# Reading a nanobody interface on a bacterial 4Fe-4S ferredoxin-type protein

The surface this nanobody covers is a patchwork of strands, short helices and loops, where exposed hydrophobic side chains lie among charged ones. It belongs to a bacterial 4Fe-4S ferredoxin-type domain-containing protein.

Target sequence: MTAKKRRPRHIAIINPDYCTGCNACIEVCPTDCIEEVDVKEAGLDGHGKFCEVRLADCIGCVQCVKMCPWEAIDMVNTDRVEEAYGLPSGSL

Starting nanobody: QVQLQESGGGLVQPGGSLRLSCAASGDISKFHADGWYRQSPGKQRELVATIFSYGDTYHVYSVKGRFTISRENAKNAWYLQMNSLKPEDTGVYYCHAVDYYLRSSWGQGTQVTVSS

Folding the sequences together gives this model.
Amino acid sequence: MTAKKRRPRHIAIINPDYCTGCNACIEVCPTDCIEEVDVKEAGLDGHGKFCEVRLADCIGCVQCVKMCPWEAIDMVNTDRVEEAYGLPSGSL
Amino acid sequence: QVQLQESGGGLVQPGGSLRLSCAASGDISKFHADGWYRQSPGKQRELVATIFSYGDTYHVYSVKGRFTISRENAKNAWYLQMNSLKPEDTGVYYCHAVDYYLRSSWGQGTQVTVSS
């Protein structure tokens, strides 16, 4: 049985400007909520990939922050994220 | 700085459909979430729908089942398909984007009027 999702006080957001796509954070995520994103837009083929967090599945455990050698991951207050996206309180 | 431009608004009869488009001047892969807001006369601007970069969507209760948000990365655009329109849906619709630093970008708005 999967554990009941808790609403974390803070969730992880990965900064694509610092992320190298090394995937270290994917290996440590206990909910497997971190995915590779392929950047294939015209004139945007820099490093080609970065990682992002599926926000609704993040439990706020901070393991990805500890693992990232590039300091590309911030823990952000969940209420602030909901407000920025216009989501109802408790959505994440 | 990415600029957003709405299109597809207009006058439509109740029960009709419209498709709104938001075109971005830059790469939308840098947006964590894209969305649509609306502002009815005399009311605060309110969220209508959000689509996350990973594909999940959220629609507010009043439009669920009638409106569908979608995103086309290849065209640097996202859309709001509005079906079964009601007079209550009248307002100015704004496209909105939030990047991974939680910085917002807004369009200038497009008028949607639902009236017989």

Numbering runs sequentially along each chain, without an antibody scheme. Every structure and binding outcome here is a computer prediction, not a measurement.

At the start, all three of the binder's variable loops, CDR1 to CDR3, meet at target Tyr85. CDR2 also covers target Glu52 to Leu55 and the loop around Leu87, while CDR3 reaches the target's Ile13 to Asp17 stretch. Each variant is compared with its parent, the best design so far.

## L102Y

Binder Leu102, in CDR3, rests against target Arg80, Val81, Ala84 and Tyr85. With tyrosine there, the modelled interface deteriorates, and the parent stays. No reliable pose emerges, so a poor fit of the larger ring in this version of the loop is only a guess.

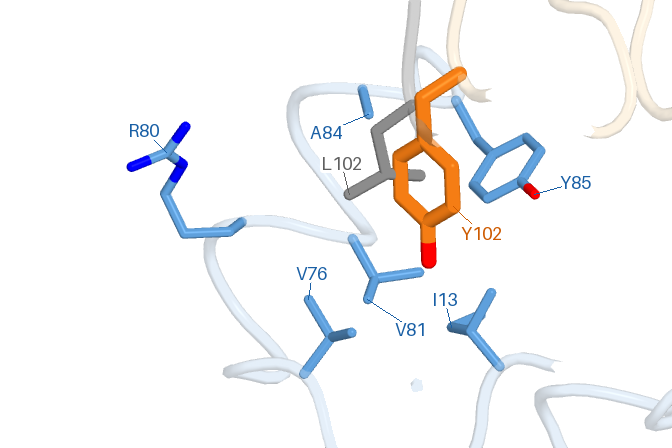
L102Y, with the old side chain gray, the new one orange, and target residues including Arg80, Ala84 and Tyr85 blue. Dashes in these pictures mark polar contacts in a single prediction; the description keeps to bonds found in a majority of the models.

## D99N

Asp99 of the binder's CDR3 only grazes target Tyr85. Its amide counterpart is predicted to stabilize the complex, and D99N is carried forward. Asn99 makes no lasting contact, but binder Lys30 now meets target Pro16 and Leu44, and binder Asp27 leaves the like-charged target Glu41. The benefit may be indirect, perhaps from carrying less negative charge toward an acidic surface.

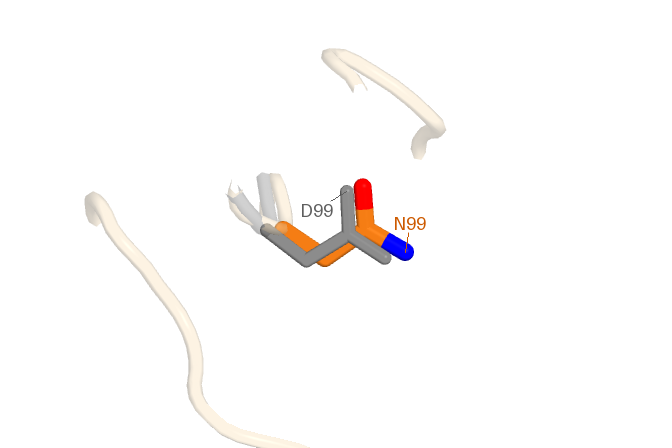
D99N, with no target residue near enough to draw.

## Y58N and Y100K

Two binder tyrosines change together: Tyr58 in CDR2 lies on target Leu87 and Pro88, and Tyr100 in CDR3 touches target Pro16 and hydrogen-bonds to Glu52. The variant comes out far behind in the prediction and is dropped. It cannot be placed with confidence. Losing two aromatic surfaces is a plausible cause, though their shares cannot be separated.

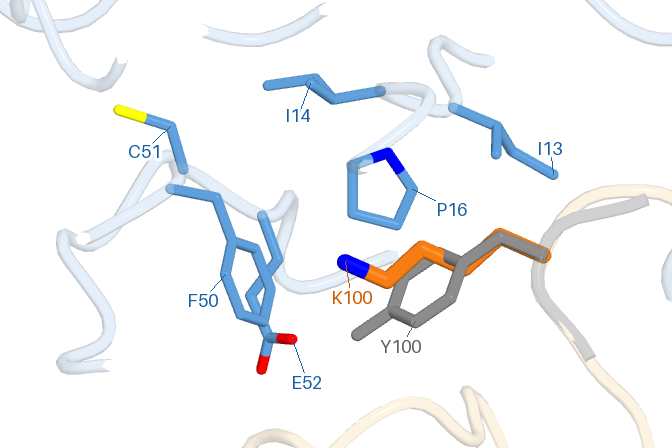
Y100K laid onto the parent's pose, near target Ile13, Pro16, Phe50 and Glu52.

## D56E

In CDR2, binder Asp56 forms a salt bridge with target Arg54. Lengthening it to glutamate has a negative predicted effect, so aspartate remains. Glu56 loses the bridge and sits near target Asp57, suggesting that one extra methylene carries the charge from an attractive neighbour to a repulsive one.

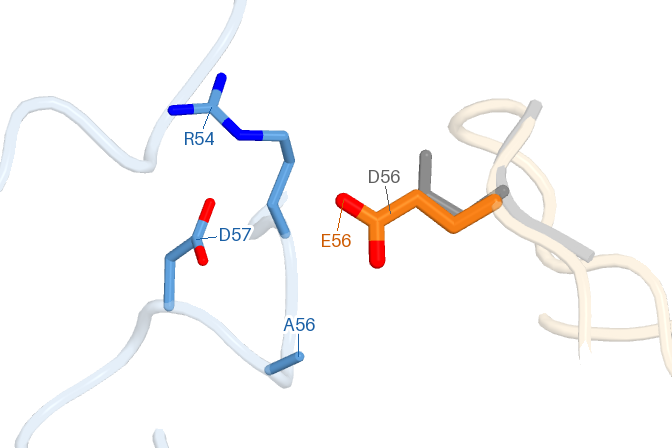
D56E beside target Arg54, Ala56 and Asp57.

## L102I

Binder Leu102, now against target Arg80, Ala84 and Tyr85, is exchanged for its isomer. This variant is expected to be a weaker binder and is set aside. Ile102 keeps target Tyr85 and reaches Ile13, but gives up Arg80 and Ala84. Branching nearer the backbone probably fits this helix less well, despite similar hydrophobicity.

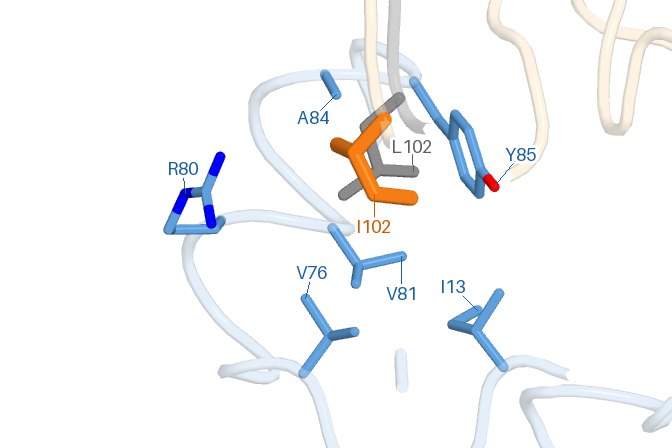
L102I among target Ile13, Arg80, Ala84 and Tyr85.

## F52M

The ring of binder Phe52, in CDR2, contacts target Leu55 and Tyr85. With methionine, the modelled interface improves, giving a new parent. Met52 lies against target Tyr85 and Leu87, and binder Asp27 gains a salt bridge and a hydrogen bond with target Lys40. A flexible hydrophobic chain may let the nanobody settle differently.

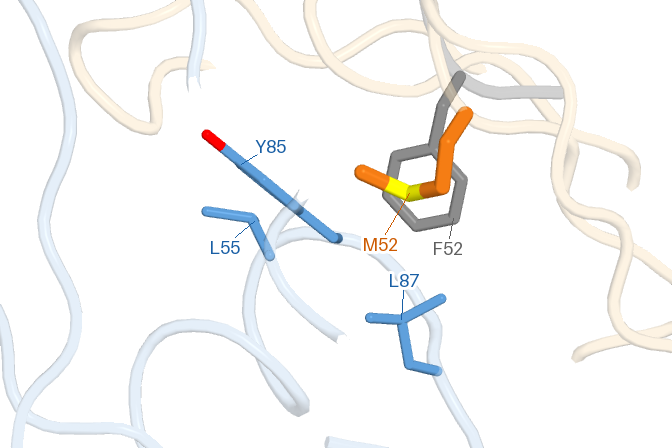
F52M with target Leu55, Tyr85 and Leu87.

## A33M and D56W

Binder Ala33, in CDR1, sits against target Tyr85, while binder Asp56 now only brushes target Arg54. Enlarging both is predicted to destabilize the complex severely, and neither substitution is kept. Crowding is a reasonable suspicion, but there is no trustworthy pose, and either change could be responsible.

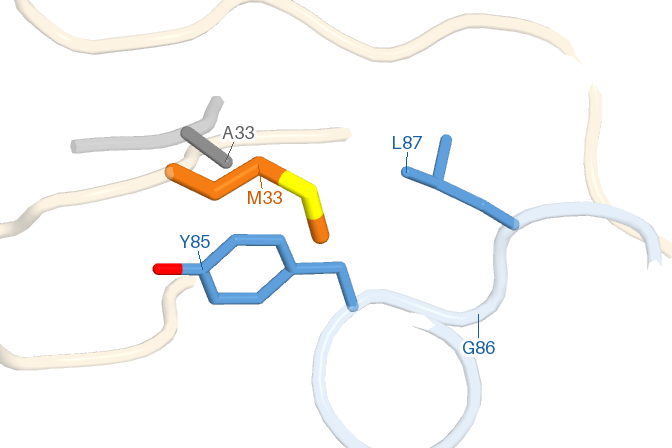
A33M next to target Tyr85, Gly86 and Leu87.

## V98W

Val98 in the binder's CDR3 touches target Tyr85. The predicted effect of tryptophan is strongly negative, and the parent stands. Trp98 contacts target Ala84 and Tyr85 and even hydrogen-bonds to the Ala84 backbone. However, binder Asp27, Asn73 and Asn76 lose polar links to target Lys40, so local bulk may disturb a distant part of the interface.

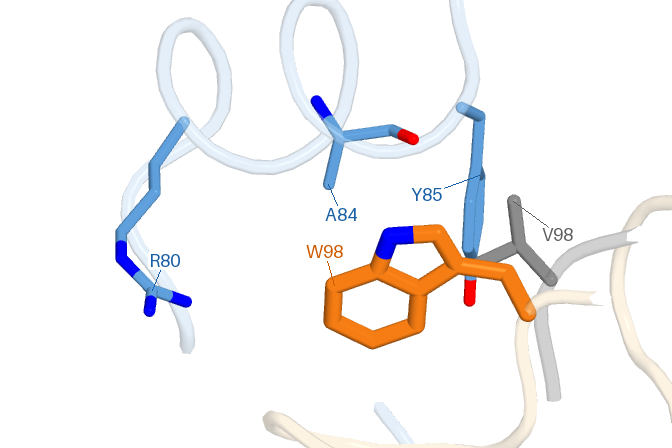
V98W facing target Arg80, Ala84 and Tyr85.

## V98F

Phenylalanine next replaces the same binder valine on target Tyr85. The variant falls far behind in the prediction and is discarded. Phe98 reaches target Ala84 and Tyr85, while binder Asp27 loses its hold on target Lys40. Both aromatic substitutions suggest that a large ring here is accommodated at a cost elsewhere.

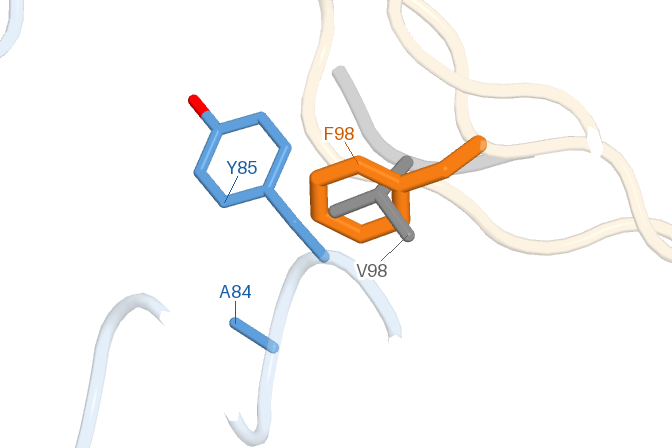
V98F beside target Ala84 and Tyr85.

## D27N and Y54G

Binder Asp27, in CDR1, pairs with target Lys40. Binder Tyr54, in CDR2, leans on target Arg54 and hydrogen-bonds to the Leu55 backbone. Substituting both gives what is expected to be a weaker binder, and the parent is retained. The pose shifts, Asn27 has no stable partner, and Gly54 scarcely reaches target Glu52. Either the lost charge or the lost ring could explain the result.

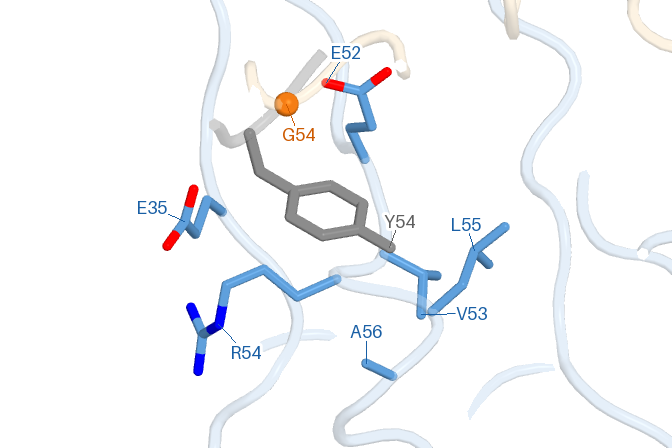
Y54G with target Glu52, Val53, Arg54 and Leu55.

## A33L and Y58G

This variant enlarges binder Ala33, on target Tyr85, and removes the binder Tyr58 side chain from target Leu87, Pro88 and Ser91. The modelled interface deteriorates sharply, and the pair is rejected. No dependable pose is available. Both positions have appeared in other unfavourable pairs, which hints at their importance without isolating either.

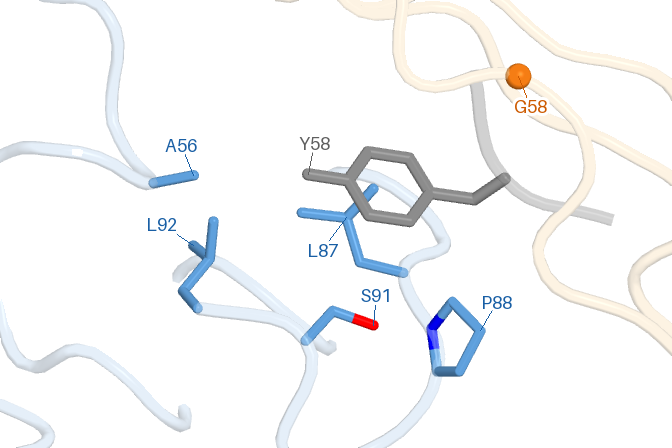
Y58G overlaid on the parent's pose, near target Leu87, Pro88 and Ser91.

## T50G

Binder Thr50, in CDR2, hydrogen-bonds to the backbone of target Gly86 and touches Leu87. Glycine is predicted to destabilize the complex greatly, so threonine stays. Gly50 holds no consistent contact, and binder Asp27 also parts from target Lys40. Threonine probably anchors the target loop, and glycine may additionally loosen the binder's own backbone.

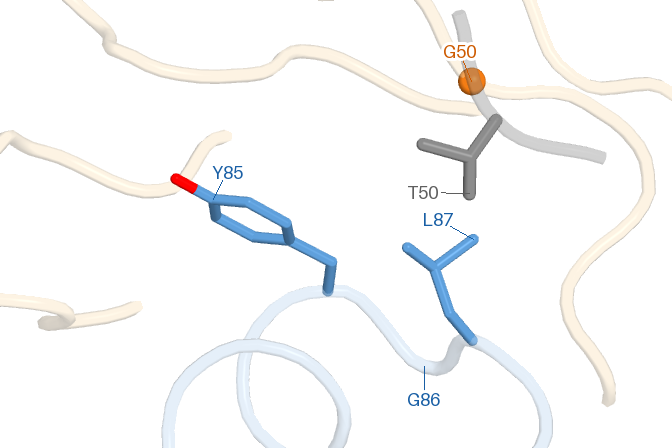
T50G near target Tyr85, Gly86 and Leu87.

## Y100L

In this parent, binder Tyr100 lies among target Ile13, Pro16, Phe50 and Glu52, hydrogen-bonding to the last. Leucine comes out behind in the prediction and is not adopted. Leu100 touches only target Pro16 and Asp17, and the link from binder Asp27 to target Lys40 disappears. A shorter aliphatic chain seems unable to cover what the ring covers.

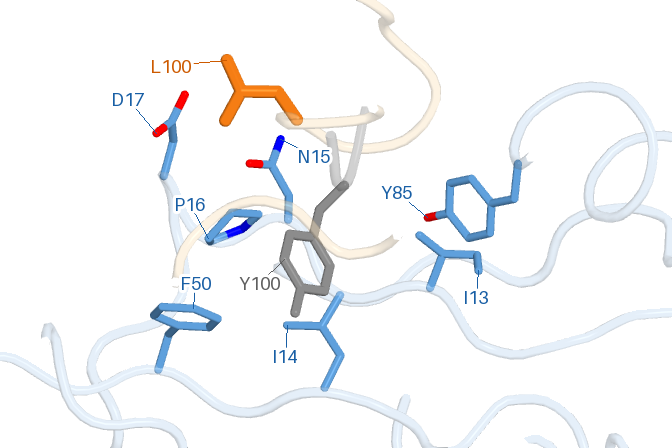
Y100L among target Ile13, Pro16, Asp17 and Phe50.

## I28L

Binder Ile28, in CDR1, makes only glancing contact with target Lys40. The predicted effect of leucine is about neutral, and the parent is unchanged. Leu28 has no persistent contact. Elsewhere, binder Lys30 gains target Pro16, Leu44 and Phe50 as binder Asp27 loses target Lys40, changes that may offset each other.

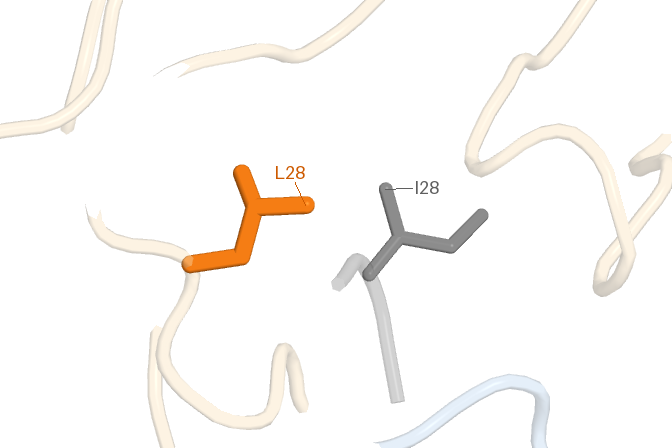
I28L, with the parent laid onto the new pose and no target residue close enough to show.

## V98P and L102Y

Both substitutions fall in the binder's CDR3, where Val98 touches target Tyr85 and binder Leu102 covers target Arg80, Val81, Ala84 and Tyr85. Together they come out ahead in the prediction, and both are carried forward.

Pro98 stays on target Tyr85, but binder Tyr102 leaves the helix and merely skims target Pro16. Binder Tyr100 now lies against target Ile13, Val76, Ala84 and Tyr85. Proline may reshape the loop so that position 102 no longer has to fit the helix, which would explain why L102Y alone fares differently. Yet V98P is never tested alone, and the parent has also acquired D99N and F52M, so the gain belongs to the pair in this setting.

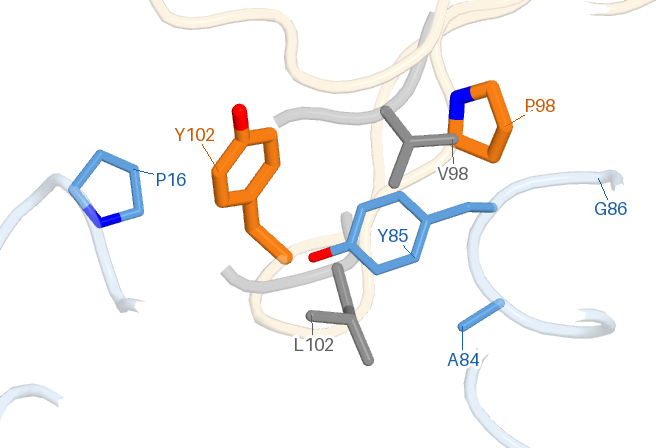
V98P and L102Y, with the parent laid onto the new pose, near target Pro16, Ala84, Tyr85 and Gly86.

## Y100F

This substitution removes the hydroxyl from binder Tyr100, on target Ile13, Val76, Ala84 and Tyr85. The modelled interface neither improves nor deteriorates appreciably, so tyrosine is retained. Phe100 keeps those contacts and adds target Val81. In this largely hydrophobic site, the ring appears to matter more than its hydroxyl.

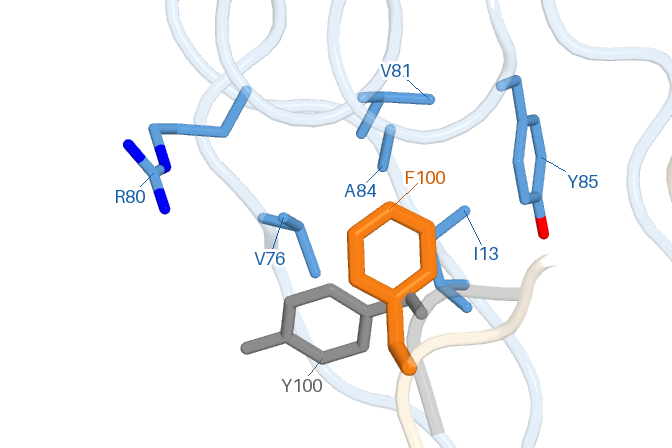
Y100F among target Ile13, Val76, Val81, Ala84 and Tyr85.

## The resulting design

The best design combines F52M, V98P, D99N and L102Y, and is expected to be a much stronger binder than the starting nanobody. Its interface is modelled with confidence.

Final nanobody: QVQLQESGGGLVQPGGSLRLSCAASGDISKFHADGWYRQSPGKQRELVATIMSYGDTYHVYSVKGRFTISRENAKNAWYLQMNSLKPEDTGVYYCHAPNYYYRSSWGQGTQVTVSS

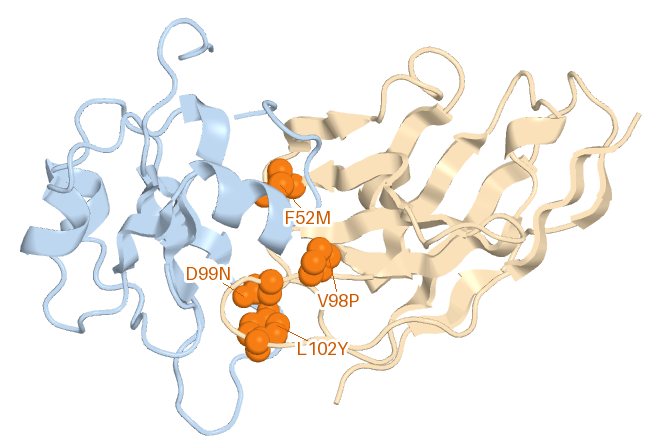
The whole final complex, with the target pale blue, the binder pale orange, and side chains that differ from the start as orange spheres.

## What this target wants

The predictions favor hydrophobic cover around target Tyr85, supplied by compact binder residues Ala33 and Pro98, by His32, and by an aromatic ring at position 100. They prefer neutral asparagine to aspartate at binder position 99, and flexible methionine to phenylalanine at 52, which ends up on target Leu55. On the target's Gly86 to Pro88 loop, they favor the hydrogen-bonding binder Thr50 and, on evidence from paired substitutions only, the ring of binder Tyr58.

Polar contacts complete the final model: binder Asp27 with target Lys40, binder Lys30 with target Asp17, binder Ser53 with target Glu52, and binder Tyr101 with target Asp74. None of these binder residues is tested singly.

The predictions disfavor large aromatics at binder position 98, glycine at 50, glutamate at 56 and leucine at 100, along with the pairs that enlarge Ala33 or remove Tyr54 or Tyr58. Position 102 depends on context: leucine is preferred while it lies on the target helix, and tyrosine is accepted in the rearranged loop with Pro98.